The target is a DNA binding domain-containing protein of the excisionase family, from Kytococcus.

Target sequence: MSTQIPTPSRDWLAPDAAAEHLNVSPRTLRRMVSEGRIPAYRLGPRLIRFDVADLDAALRPIPTVGGGAR

Starting nanobody, numbered sequentially rather than by an antibody scheme: QVQLQESGGGLVQPGGSLRLSCAASGDISSIIAVGWYRQAPGHQRELVAVKFSGGTIEYTESVKGRFTISRDNARKMVYLQMNSLKPEDTAVYYCNAGVERSSRTTDPLEQYWGQGTQVTVSS

This is the structural model for those sequences.
């Protein structure tokens, strides 16, 4: 049995789980969405989901550990 | 641009099975979510099943264990296998697809709907 090359997959979270993933309140998540920091995927009349990759990307990289020295 | 055409509806007895098909045309590689909704007379359109890229699948409670959504990209098809049908499943069934927009927006999905196919379950 040969080893498979890992394939990136998209993972999806409902709003409460997305807020928990970011360690923010649901209200803070809603503000981030309204500010355009995190896309909210709306399907049909009521379904809202978040791509985990977008949540991870919303965690700003600044300052980096190395950059904080100055 | 995606167009959706449903087929496979019809009259079936309680306990029977139907397979709905949804033919997609256009750029289906950008479809990241497919779903089935249904609407009975006098009711709002409601979710039946949705399948996201990456494999996440969700069903409304009343159809869990009886209905199965699937997607065949090679044939450009979305299916809904409906088993153990009940009179309460009588409705027009609509195929739905969410296409990811090419640029980031606050609403990254553009949605497309088919015309619907009638499913009637009667004793």
């Amino acid at each position: 049995m040969s080893t498979q090359i890992p394939t990136p997959s998209r993972d999806w979270l409902a709003p409460d789980a997305a807020a928990e993933h970011l360690n923010v309140s649901p209200r803070t998540l809603r503000r981030m969405v309204s500010e355009g920091r995190i896309p909210a995927y709306r399907l049909g009349p009521r379904l809202i989901r978040f791509d985990v990759a977008d949540l991870d990307a919303a965690l700003r990289p600044i300052p980096t550990v190395g950059g904080g020295a100055r | 641009q995606v167009q959706l055409q449903e087929s496979g509806g019809g009259l079936v007895q309680p306990g029977g099975s139907l397979r709905l098909s949804c033919a997609a045309s256009g750029d289906i590689s950008s479809i990241i979510a497919v779903g089935w909704y249904r609407q009975a007379p006098g009711h709002q359109r409601e979710l039946v099943a949705v399948k996201f890229s990456g494999g996440t699948i969700e069903y409304t409670e009343s159809v869990k264990g009886r209905f199965t959504i699937s997607r065949d990209n090679a044939r450009k098809m979305v299916y809904l296998q409906m088993n153990s049908l009940k009179p309460e499943d009588t409705a027009v069934y609509y195929c739905n697809a969410g296409v990811e927009r090419s640029s980031r927006t606050t609403d990254p999905l553009e949605q497309y709907w088919g015309q619907g196919t009638q499913v009637t379950v009667s004793s």

Every structure and outcome here is a computed prediction, and none comes from an assay.

The first mutant is I32L/D107K. The nanobody's I32, in CDR1, rests against the target's W12 and Y41, while D107, in CDR3, only grazes the target's A40 and R42. Set against the starting design, the predicted advantage goes to the start by a wide margin. The mutant has no reliable docked position, so there are no new contacts to inspect. Leucine may fit the aromatic pair poorly, or lysine may be unwelcome near an arginine, but the two effects cannot be separated.

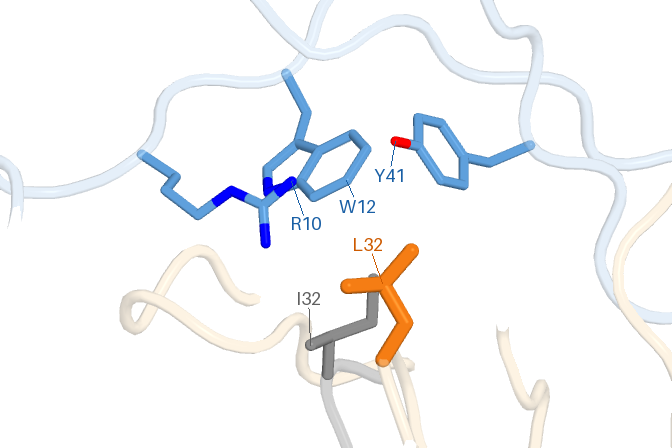
I32L near the target's R10, W12 and Y41, with the old side chain in gray, the new one in orange and target residues in blue. Dashes in these pictures mark polar contacts in a single prediction; the text counts only contacts that most of the models share.

F52D changes a CDR2 phenylalanine that lies against the target's W12, L43 and R49. Edited this way, the nanobody is predicted to bind less strongly. No convincing complex emerges. Aspartate could in principle pair with R49, but it probably cannot replace the broad, greasy surface that a ring offers to tryptophan and leucine.

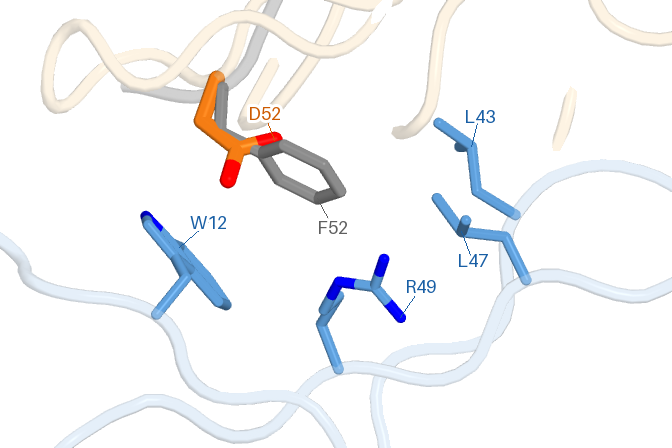
F52D laid onto the earlier pose, with the target's W12, L43, L47 and R49.

A33S adds a hydroxyl to a CDR1 alanine that touches the target's L43. When it is applied, binding should weaken sharply. The mutant's placement on the target becomes uncertain. A likely reason is that a hydroxyl pressed against leucine gives up water without finding a hydrogen-bond partner in return.

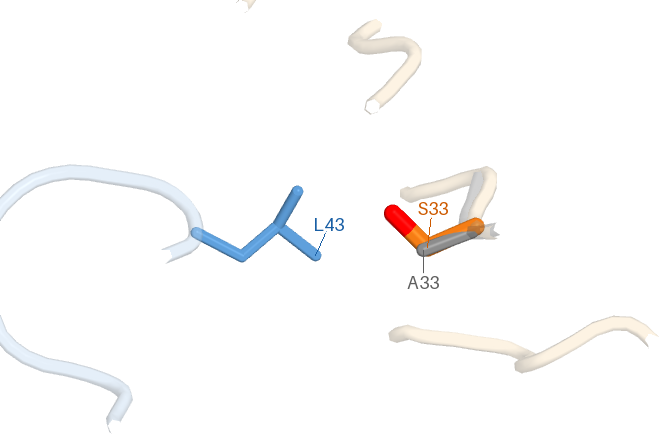
A33S laid onto the earlier pose, beside the target's L43.

E100P/P108A alters CDR3 at two points. E100 forms a salt bridge with the target's R10 and a hydrogen bond with its Y41, and P108 lies along the target's P39, A40 and Y41. Applied to the running best, still the starting design, the pair disfavors binding in the prediction. P100 holds no lasting contact. A108 keeps touching Y41 and makes a backbone-to-backbone hydrogen bond with A40. The nanobody's N96 also reaches the target's L43, and its T106 meets V33 and bonds through its backbone to R42. Losing the glutamate's polar contacts may outweigh these gains, though this mutant alone cannot assign the blame.

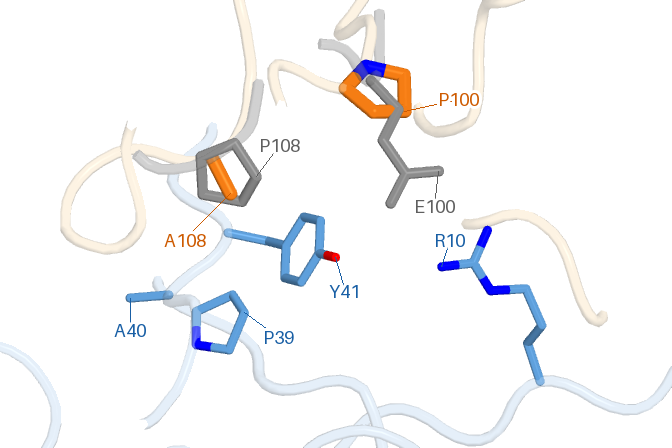
E100P/P108A with the target's R10, P39, A40 and Y41.

E58R reverses the charge of a CDR2 glutamate that forms a salt bridge with the target's R49. So here's the deal with this mutant: it is predicted to bind much worse. It finds no dependable binding arrangement, plausibly because an attractive pair has become two arginines repelling each other.

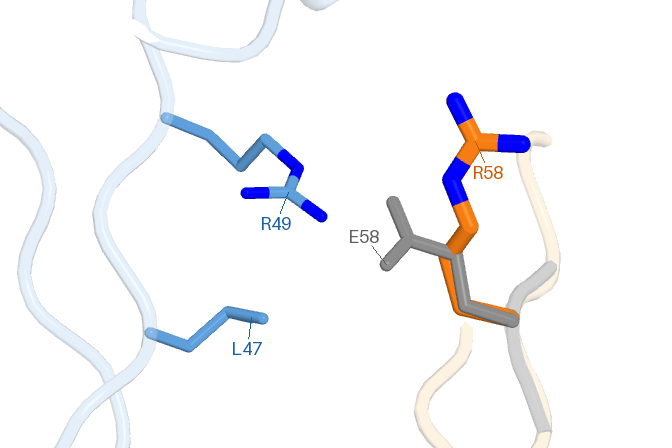
E58R laid onto the earlier pose, with the target's L47 and R49.

L109K replaces a CDR3 leucine nestled against the target's Y41 and L43. Between this mutant and the running best, predicted binding favors the running best. K109 merely brushes the target's A40 and R42. The nanobody's Q111 picks up contact with G44, but its P108 comes away from P39 and Y41. The charged side chain seems to abandon the hydrophobic patch and unsettle its neighbor in the loop.

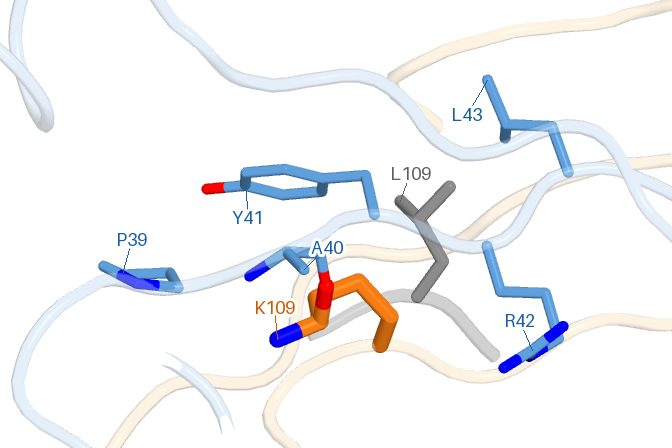
L109K with the target's stretch from P39 to L43.

Q111F changes a CDR3 glutamine that hydrogen-bonds to the backbone of the target's R42 and G44 and leans on L43. With this substitution, the nanobody is expected to bind less strongly. F111 still touches L43, but a phenyl ring cannot make those hydrogen bonds. The framework loses ground too: the nanobody's Y37 and W113 no longer press against the target's G44, and its Q44 drops a hydrogen bond to the target's R46. A polar side chain at 111 apparently helps seat this whole edge of the interface.

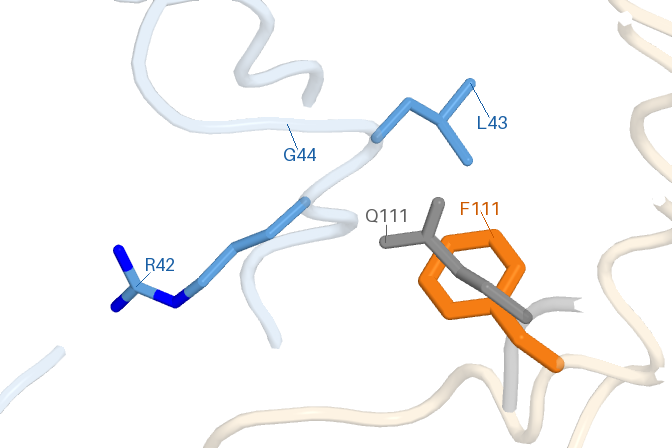
Q111F with the target's R42, L43 and G44.

P108A now comes alone, replacing the CDR3 proline that lies along the target's P39, A40 and Y41. When it is applied, binding should strengthen. A108 gives up P39 but keeps Y41 and again forms the backbone hydrogen bond with A40, while the nanobody's N96 gains contact with the target's L43. Proline has no backbone NH and restricts the chain, so alanine probably lets the loop pair with the target's exposed strand. This also points to E100P as the harmful half of the earlier pair. P108A is carried forward in the new running best.

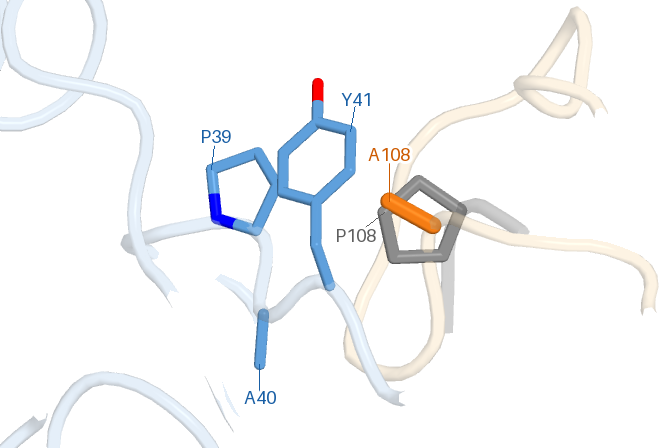
P108A with the target's P39, A40 and Y41.

In I32V/D107L, the residues replaced are the CDR1 isoleucine spanning the target's W12 and Y41, and the CDR3 aspartate that now rests against the target's R42. Applied to the running best, the pair is computed to disfavor binding heavily. The shorter V32 reaches W12 but not Y41, and L107 only skims A40. A new contact between the nanobody's V50 and the target's L43 does not make up for it. Both the lost aromatic contact and the removal of an acid beside R42 could contribute.

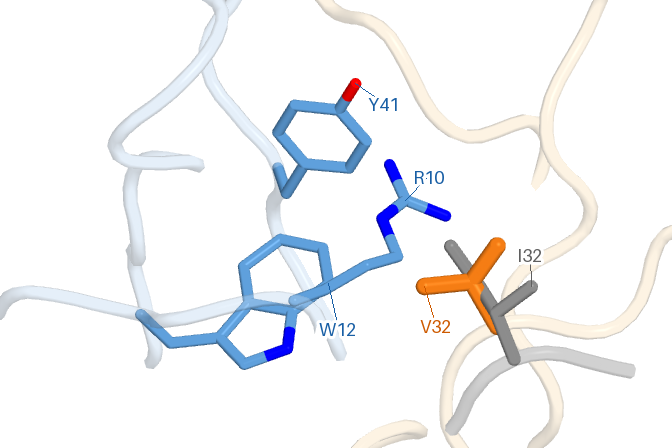
I32V with the target's R10, W12 and Y41.

S53T/Q111N makes two conservative substitutions. S53, in CDR2, uses its backbone to hydrogen-bond with the target's W12, and Q111 bonds to the backbone of the target's R42 and G44 while touching L43. The upshot for this mutant is that it is predicted to bind better. T53 and N111 preserve all of those contacts, and the nanobody's V50 and L109 gain contact with the target's L43 and R42, respectively. The shorter amide may draw CDR3 closer, or threonine may steady CDR2, but neither can be credited alone. Both join P108A in the running best.

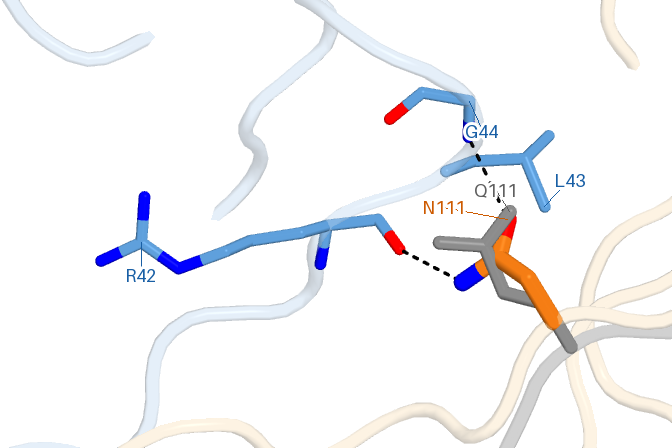
Q111N with the target's R42, L43 and G44.

G35T puts a side chain on a CDR1 glycine at the very edge of contact with the target's L43. In predicted binding, the running best wins this comparison by a long way. T35 is hardly more engaged with L43, but its surroundings shift. The nanobody's V50 loses L43, its F52 moves from the target's L47 to L43, and its T53 loses the backbone bond to W12. Glycine probably leaves room that the neighboring residues need to settle around the target's leucines.

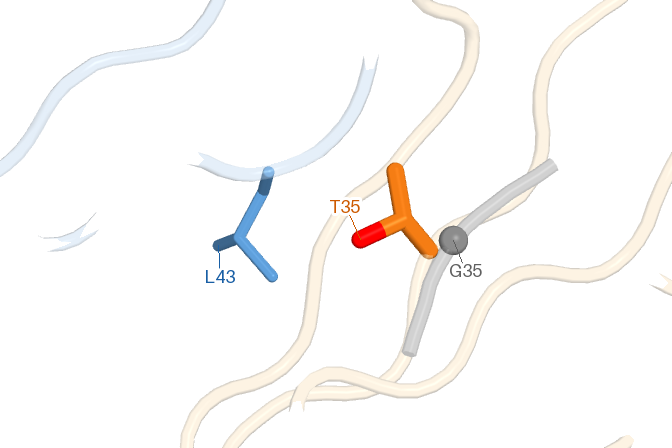
G35T beside the target's L43.

E110D shortens a CDR3 glutamate that has no persistent contact with the target. So edited, the nanobody is predicted to bind about as strongly as before. D110 also stays clear of the target and carries the same charge, which likely explains the indifference. The running best keeps E110.

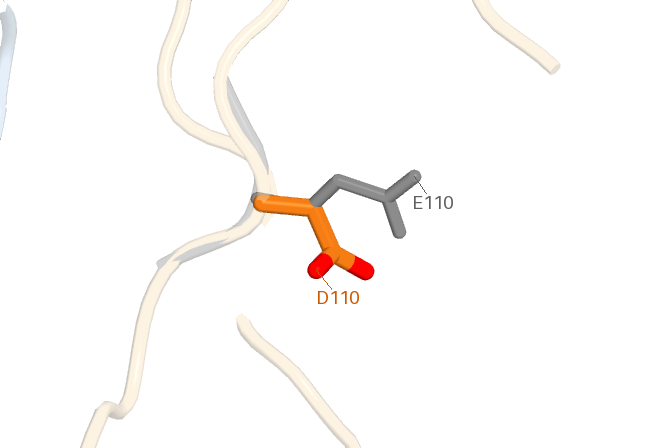
E110D, with no target residue near enough to draw.

T106G/D107K changes adjacent CDR3 residues. T106 lightly brushes the target's V33, S34, G36, A40 and R42, and D107 sits against R42. When the pair is applied, binding should weaken greatly. G106 has no stable contact. K107 touches the target's Y41 and forms a salt bridge with D54, but also comes close to the positively charged R10. The nanobody's R104 leaves the target's P39 and R10, its V50 loses the target's L47, and its R45 gains a backbone hydrogen bond to the target's R46. A more flexible loop with a reversed charge seems to rearrange, and the new salt bridge does not rescue it. Again, the substitutions cannot be judged separately.

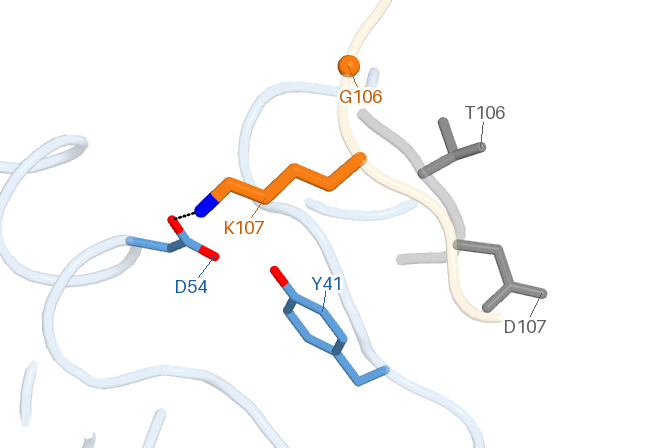
T106G/D107K with the target's Y41 and D54, the old binder laid onto the new pose.

I57P replaces a CDR2 isoleucine that makes no regular contact with the target. Applied to the running best, it favors binding in the model. P57 does not engage the target either, and the differences appear in CDR3, where T106 gains a backbone-to-backbone hydrogen bond with the target's A40 and L109 lets go of R42. Proline might stiffen CDR2 next to E58, but the contacts do not really explain the gain. I57P is added to the running best.

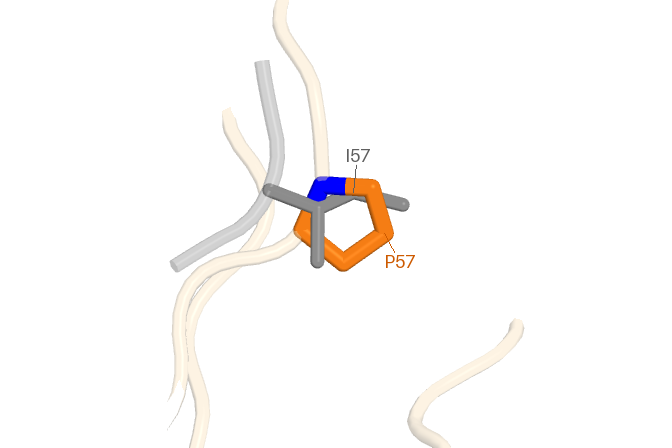
I57P, with no target residue within drawing range.

E110D returns on this new background, where the CDR3 glutamate still makes no sustained contact with the target. The story with this mutant is that predicted binding stays about the same. The aspartate remains off the interface, suggesting that either acid serves here, and the running best is unchanged.

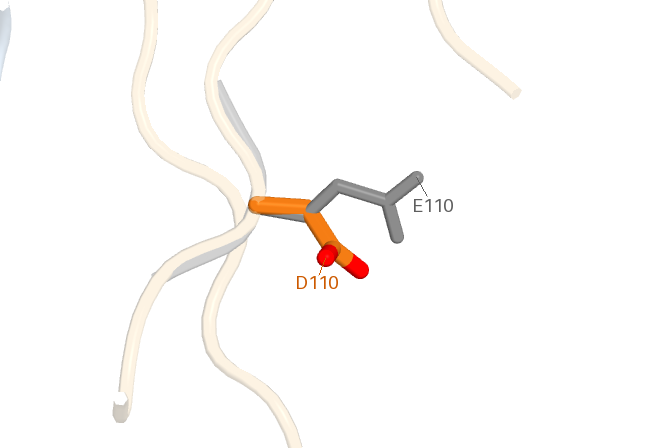
E110D on the I57P background, with no target residue close enough to show.

L109F/N111L changes the CDR3 leucine lying against the target's Y41 and L43, along with the asparagine that bonds to the backbone of the target's R42 and G44 and touches L43. Mutant versus running best, the predicted advantage lies overwhelmingly with the running best. F109 touches Y41 and R42 but loses L43, and L111 rests against R42 and L43 without the hydrogen bonds. That loss echoes Q111F, although the bulkier ring at 109 may share the responsibility.

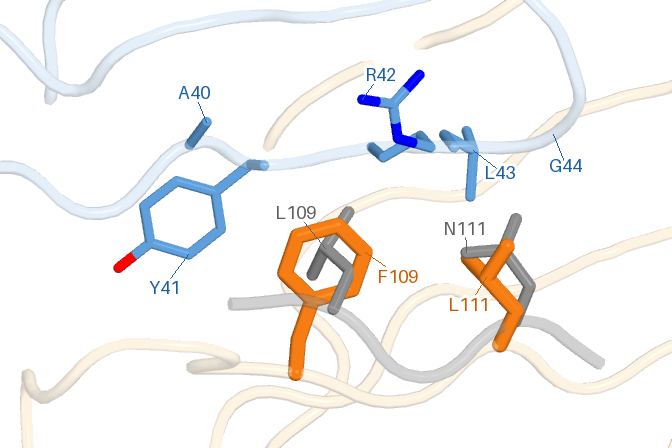
L109F/N111L with the target's stretch from A40 to G44.

The best design overall carries S53T, I57P, P108A and Q111N. It is predicted to bind far better than the starting nanobody, and its interface is modelled with confidence.

Final sequence: QVQLQESGGGLVQPGGSLRLSCAASGDISSIIAVGWYRQAPGHQRELVAVKFTGGTPEYTESVKGRFTISRDNARKMVYLQMNSLKPEDTAVYYCNAGVERSSRTTDALENYWGQGTQVTVSS

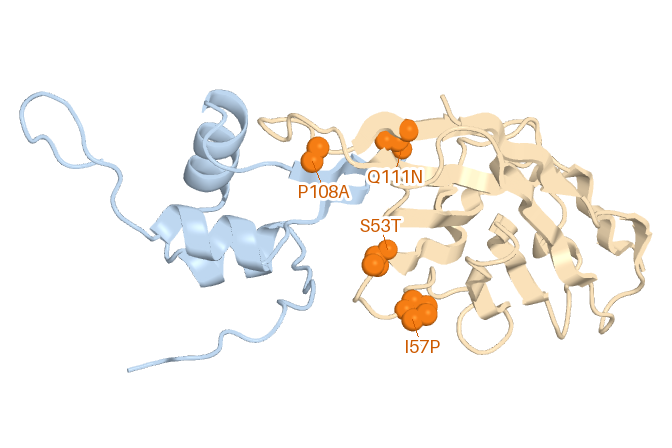
The final complex, with the target in pale blue, the nanobody in pale orange and the side chains that differ from the start as orange spheres.

The predictions favor a binder that follows the target's backbone from A40 to G44 while covering the hydrophobic side chains nearby. On the nanobody, that means alanine rather than proline at 108, whose backbone joins that of T106 in bonding to the target's A40. It also means an amide at 111 for the backbone of the target's R42 and G44. The framework supports this edge, with Y37 bonding to the backbone of the target's L43, and Y37 and W113 covering its G44 and P45.

The target's W12, Y41, L43 and L47 are best met, in these models, by closely fitting nonpolar residues: the nanobody's I32, A33, V50, F52 and L109, with glycine leaving space at 35. Around them, the favored design keeps E58 for the target's R49 and E100 for its R10 and Y41, with R104 pairing with the target's D54 and T53 bonding to its W12. Proline is favored at 57 for unclear reasons, and 110 accepts either acid.

The predictions argue against polar or charged side chains at 33, 52 and 109, added bulk at 35, a positive charge at 58, proline at 100 and a hydrophobic residue at 111. Keeping I32 and D107 also looks prudent, though they were only ever changed alongside another substitution.